A glutamate juts from a helix of PaaD, the 1,2-phenylacetyl-CoA epoxidase subunit from Acetobacteraceae, amid a greasy stretch of methionine, leucine and alanines. That surface was the target for an 82-residue minibinder.

Target sequence: MNDANDQSTSSELINRARALLEAISDPELPMLSIADLGILRDIRPYQGGVEVLMLPTYPGCPALDMIALEINAALTAAGIFPVKITMVTTFTWTTDLMSSDALHKLSAAGIAPPERNKPVVCPKCLSPSVEEINPFGATACRAIWRCTSCGEGFDRFRCH

Starting binder: QAFRQGLSTEEFARRMLLASVAYTEAHGKRAVAEFTDPREFEAFARYFSREFGLPLKVARYFLRLLARYGITVELMRRFANN

Computed backbone of the complex, before any changes:
Amino acid sequence: MNDANDQSTSSELINRARALLEAISDPELPMLSIADLGILRDIRPYQGGVEVLMLPTYPGCPALDMIALEINAALTAAGIFPVKITMVTTFTWTTDLMSSDALHKLSAAGIAPPERNKPVVCPKCLSPSVEEINPFGATACRAIWRCTSCGEGFDRFRCH
Amino acid sequence: QAFRQGLSTEEFARRMLLASVAYTEAHGKRAVAEFTDPREFEAFARYFSREFGLPLKVARYFLRLLARYGITVELMRRFANN
């Protein structure tokens, strides 16, 4: 049983909130959690509930509105409120903020991950003989590519 | 952009929860999860889409979240009163 200490209660609240929020997937990339993407930045006490700091992958990303709705639903169902969601504006999201698990999850789902200083390779046969077919994709973070070696089409992750 | 982040997001969630309470009670139900008839659920989503100017897929997503997390009218009211 917890003591009635405010610091202990706040730490438990934050830990509960973090566990709930780390389970939330990106609606455009359902194989990745918002923690995998590095968009969940911090969780702070706020008026008996929590403030959640989020970093958008690009300005005006519509997925963030949907993620905000899920954050509110998850925390409300757990009895955590009020909920304040604050967008970080002090720096820009980059792929370096993604976890190593995120890159693996993309590859396992057949999406070529964003890797600095490495050539794009086919996620199926690993051939570097690939080409971008269409820079537009179903979402802002996916471009359409094709392997010229094995003939397979695949998405490549590109947020900006 | 900063204007939308803190205030707009909280305000949107509260307004959508209140509208969900009103619609759910008007249909004699205690939770969005009780809209098990797909036609009734779709009607709710279309109402929500028009009421908030949201794409229909976003309206469906929000209502599915309320159903998935088992959020009742009583819980939605409690949130709206905080």

Every structure and binding outcome here was computed, not measured.

In the starting model, the binder's third helix surrounded that glutamate, Glu70, with Tyr61, Leu65, Arg68 and Tyr69, while its fourth helix covered target Thr76 and Phe81. Each trial mutated the parent, meaning the best binder so far.

With leucine 65 to asparagine in place, the binder was predicted to underperform the parent. Leu65 had rested against target Leu69 and Glu70, and the variant could not be placed reliably. A polar amide was probably a poor partner for the target's leucine.

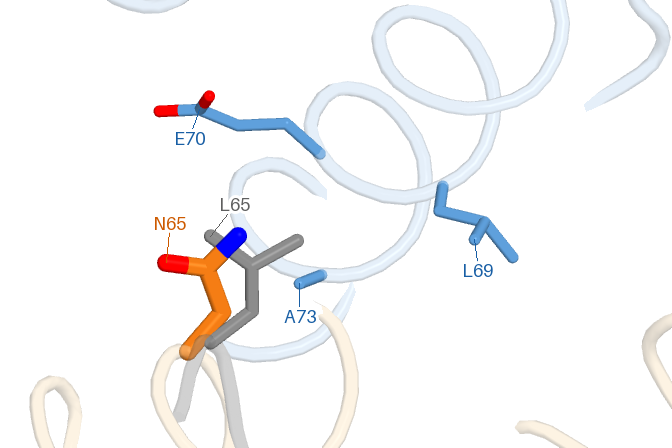
Leucine 65 to asparagine beside target Leu69, Glu70 and Ala73, with the old side chain gray, the new one orange and the target blue. Here and below, any dashes link polar atoms that lie close in one sampled model; the text counts only contacts that most of the models share.

When tyrosine 61 went to glutamine, arginine 68 to threonine and tyrosine 69 to glycine, expected binding was poorer. The tyrosines had hydrogen-bonded to target Glu70, and the arginine had formed a salt bridge with it. No dependable binding mode emerged, plausibly because the carboxylate lost these partners all at once.

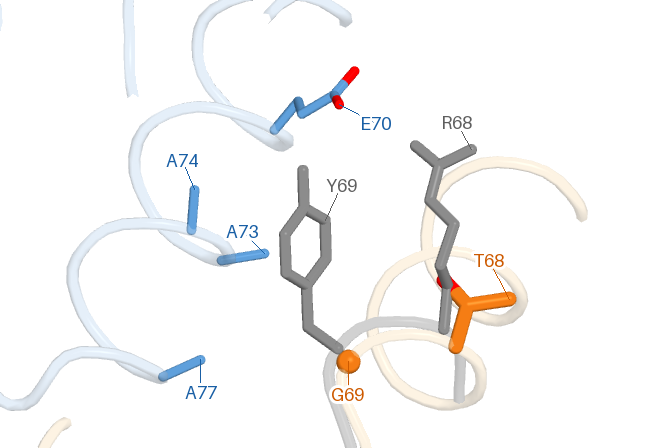
Tyrosine 69 to glycine and arginine 68 to threonine, near target Glu70, Ala73, Ala74 and Ala77.

Once tyrosine 69 was changed to phenylalanine, the modelled interaction was undermined. Tyr69 had lain over target Ala73, Ala74 and Ala77 while hydrogen-bonding to Glu70. Removing only its hydroxyl left the binder's position uncertain, which suggests that the hydrogen bond helped anchor it.

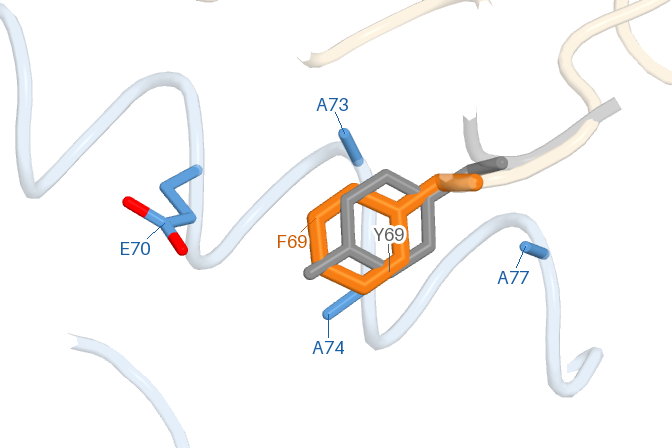
Tyrosine 69 to phenylalanine, with target Glu70, Ala73, Ala74 and Ala77.

So here was the deal with glutamate 10 to phenylalanine: predicted binding stayed about the same. This first-helix position traded contact with target Lys84 for a brush against Val83, and the binder shifted. The ring apparently found little to hold, and the parent was kept.

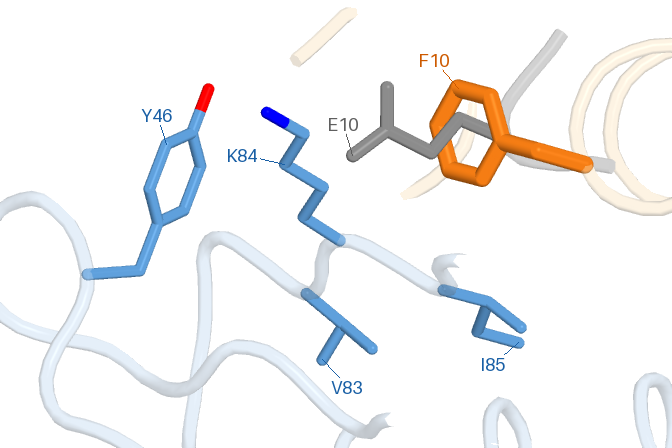
Glutamate 10 to phenylalanine, near target Val83, Lys84 and Ile85.

With phenylalanine 62 to arginine, leucine 65 to phenylalanine, isoleucine 71 to valine and phenylalanine 79 to leucine, the binder was predicted to fall behind the parent. The old residues had covered a strip running from target Leu69 to Phe81, and no convincing complex formed without them. A charge beside Leu69 may have hurt, though no mutation was tested alone.

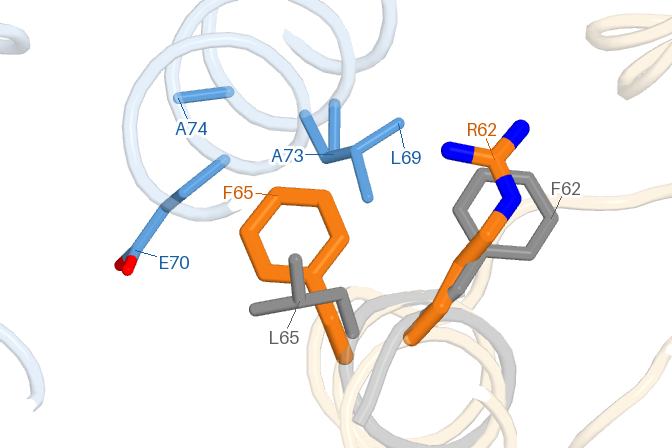
Leucine 65 to phenylalanine and phenylalanine 62 to arginine, by target Leu69, Glu70 and Ala73.

When glutamate 10 went to aspartate, leucine 65 to histidine, arginine 68 to methionine and asparagine 82 to leucine, binding was expected to be poorer. The originals had met target Lys84, Leu69, Glu70 and Phe81, but the variant's placement was unclear. Methionine cannot form the Glu70 salt bridge and histidine is more polar than leucine, so either could have contributed.

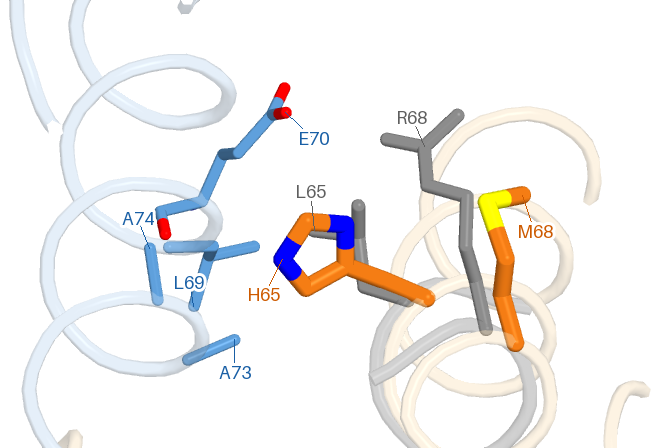
Leucine 65 to histidine and arginine 68 to methionine, by target Leu69, Glu70 and Ala73.

Once phenylalanine 3 was changed to tyrosine, leucine 65 to valine and phenylalanine 79 to isoleucine, the predicted interaction was greatly strengthened. Position 3, previously without a steady partner, touched target Pro62 and hydrogen-bonded to Asp65. Val65 still met target Leu69 and Glu70, while Ile79 kept Thr76 and exchanged Phe81 for Asn72.

The binder also shifted, gaining hydrogen bonds from its Thr9 to target Asp65 and from its Asn82 to the backbone of target Val83. Smaller hydrophobic side chains may have let it settle better, but the credit belongs to the set, which became the new parent.

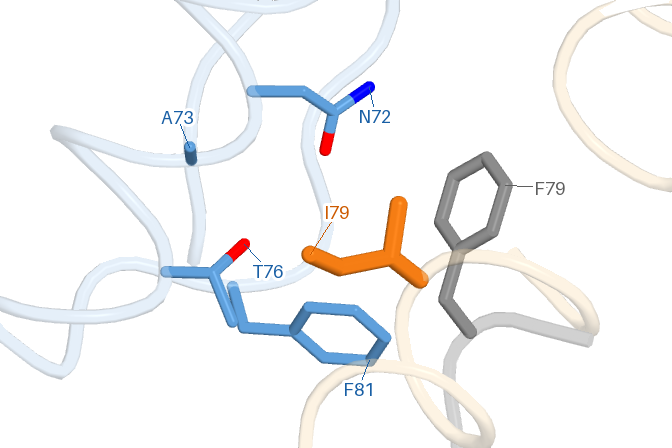
Phenylalanine 79 to isoleucine, among target Asn72, Ala73, Thr76 and Phe81.

The story with tyrosine 61 to glutamine was better predicted binding. Gln61 stayed against target Met66 but gave up Pro27 and the hydrogen bond to Glu70, and binder Tyr3 lost its hold on Pro62 and Asp65. These losses do not explain the gain. The mutation was carried forward.

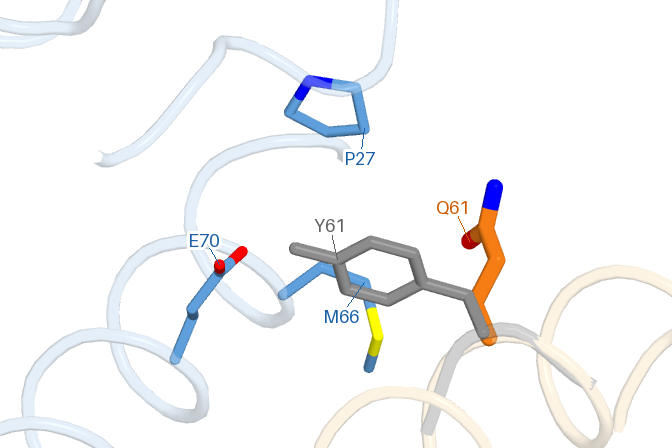
Tyrosine 61 to glutamine, with target Pro27, Met66 and Glu70.

With phenylalanine 62 to isoleucine, valine 65 to arginine and arginine 78 to tyrosine in place, the binder was modelled as weaker than the parent. Positions 62 and 78 kept their partners. Arg65 left target Leu69, forming a salt bridge with Glu70 and a hydrogen bond to the Ser25 backbone. The binder moved and lost its bond to target Val83, so the new polar contacts perhaps cost more than they returned.

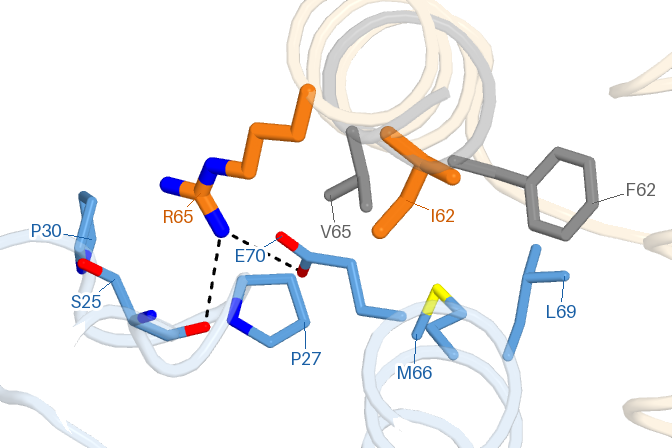
Valine 65 to arginine and phenylalanine 62 to isoleucine, near target Ser25, Met66, Leu69 and Glu70.

When glutamine 1 went to methionine, threonine 9 to histidine, valine 65 to phenylalanine and tyrosine 69 to asparagine, expected binding was far poorer. Met1 stayed uninvolved and His9 kept the bond to target Asp65, but Phe65 slid from Leu69 toward Ala73, and Asn69 retained none of the tyrosine's contacts. Binder Arg68 also lost its salt bridge in the shifted complex, making disruption around target Glu70 a likely cause.

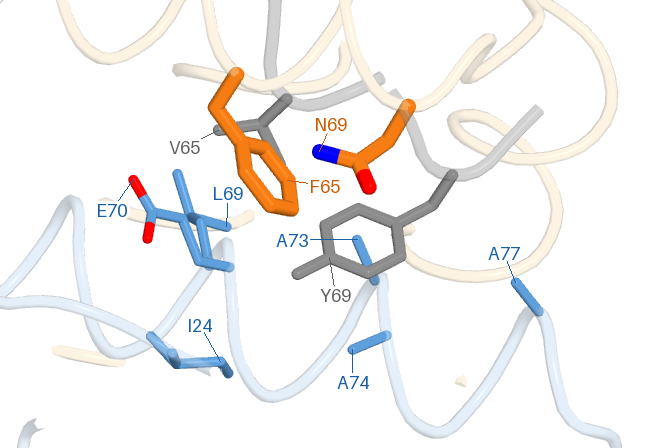
Valine 65 to phenylalanine and tyrosine 69 to asparagine, by target Leu69, Glu70, Ala73 and Ala74.

Once valine 58 was changed to tyrosine, glutamine 61 to tyrosine and arginine 68 to lysine, the computed interaction was about as strong as the parent's. Unlike the valine, Tyr58 reached target Pro62 and Met66 and hydrogen-bonded to Glu28, which also paired with binder Lys57. Tyr61 regained target Pro27 and Glu70, and Lys68 preserved the salt bridge. The added contacts brought no clear benefit, and the parent stayed.

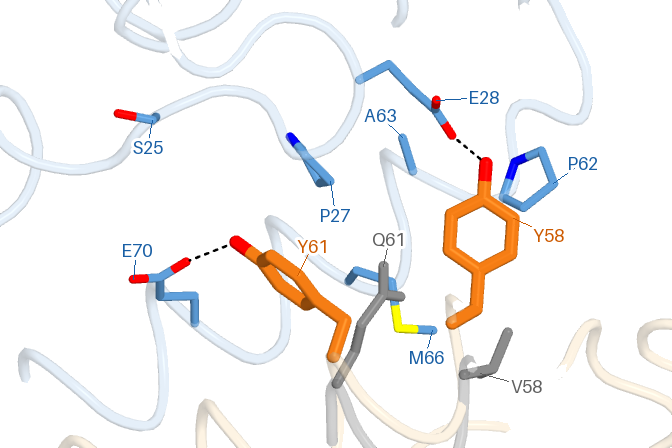
Glutamine 61 to tyrosine and valine 58 to tyrosine, near target Pro27, Glu28, Pro62, Met66 and Glu70.

Here was the deal with glutamate 51 to arginine, valine 58 to tyrosine and tyrosine 69 to arginine: predicted binding was far worse. Position 51 remained outside the interface, and Tyr58 again reached target Pro62 and Met66. Arg69 formed a salt bridge with target Glu70 but no longer covered Ala73, and binder Phe62 lost Met66. Charge seemingly could not replace the ring's packing, although this trial did not isolate that mutation.

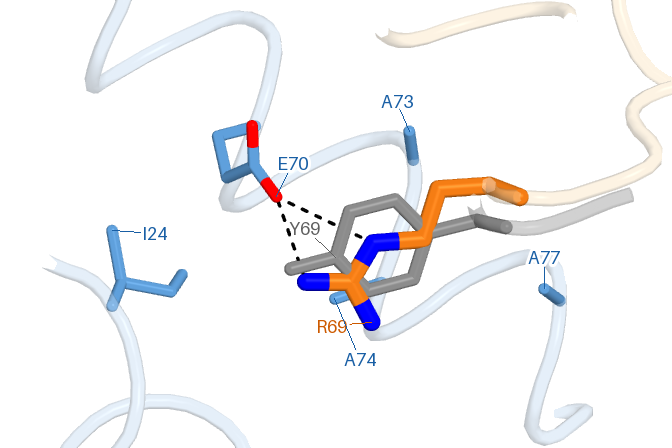
Tyrosine 69 to arginine, with target Glu70, Ala73 and Ala74.

With alanine 2 to aspartate, methionine 16 to leucine and isoleucine 71 to leucine, the binder was predicted to roughly match the parent, which was retained. Asp2 found no lasting partner, Leu16 only grazed target Leu69, and Leu71 held Ala73 while releasing Ala77. These peripheral changes appeared to be tolerated.

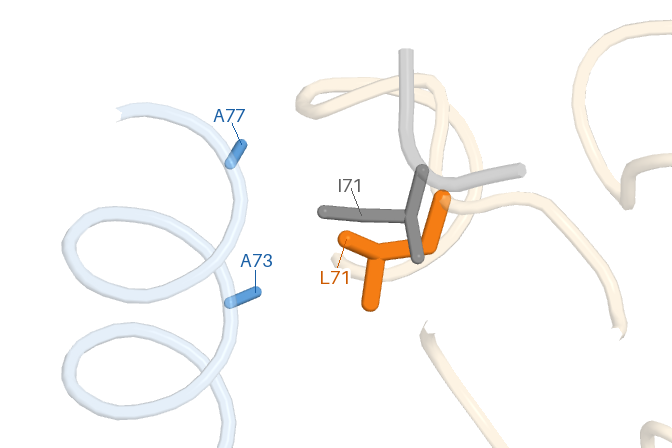
Isoleucine 71 to leucine, beside target Ala73 and Ala77.

When tyrosine 3 went to asparagine, alanine 13 to leucine, valine 58 to tyrosine and glutamine 61 to tyrosine, expected binding was better. Asn3 gave up a faint touch on target Asp65, while Leu13 reached Ala68 and Leu69, which alanine had not. Tyr58 and Tyr61 again engaged the patch around target Pro27, Glu28 and Met66. That pair had brought no gain alongside Lys68, so the added hydrophobic packing of Leu13 was a plausible but unproven contributor. All four mutations were carried forward.

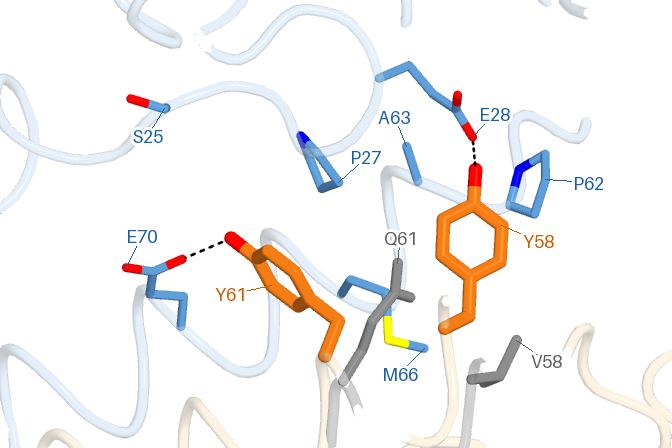
Glutamine 61 to tyrosine and valine 58 to tyrosine, with target Pro27, Glu28, Pro62, Met66 and Glu70.

Once alanine 2 was changed to aspartate, methionine 16 to isoleucine, arginine 68 to lysine and leucine 75 to aspartate, the modelled interaction was essentially preserved. Asp2 stayed clear and Ile16 let go of target Met66, but Lys68 still paired with Glu70 and Asp75 still touched Thr76. Positive charge at 68 seemed to matter more than which residue supplied it. The parent was kept.

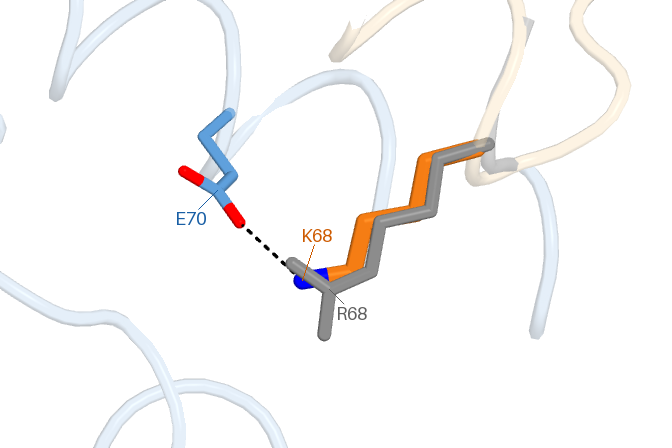
Arginine 68 to lysine, beside target Glu70.

The best design overall therefore differed from the start by Asn3, Leu13, Tyr58, Val65 and Ile79. Its interface was confidently modelled, and it was predicted to bind far better than the starting binder.

Final binder: QANRQGLSTEEFLRRMLLASVAYTEAHGKRAVAEFTDPREFEAFARYFSREFGLPLKYARYFLRVLARYGITVELMRRIANN

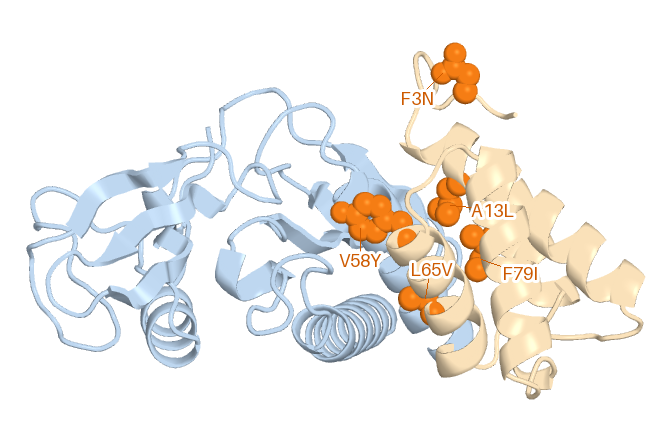
The whole final complex, with the target pale blue, the binder pale orange and side chains that differ from the start as orange spheres.

For this target, the predictions favored meeting Glu70 with a tyrosine at binder position 69, whose ring also covers the neighboring alanines, and an arginine or lysine at 68. Around target Met66 and Leu69, they favored hydrophobic side chains: phenylalanine at 62, a compact valine at 65 and leucine at 13. Isoleucine at 79 suited target Asn72 and Thr76, while binder Thr9 and Asn82 supplied hydrogen bonds at the edges. Most of these preferences rested on grouped mutations.

Position 61 accepted glutamine or tyrosine, and extra contacts from Tyr58 did not guarantee a gain. The changes to avoid were replacing Tyr69, even with phenylalanine, and putting a polar, charged or aromatic residue at 65, since every variant that did either was predicted to bind worse.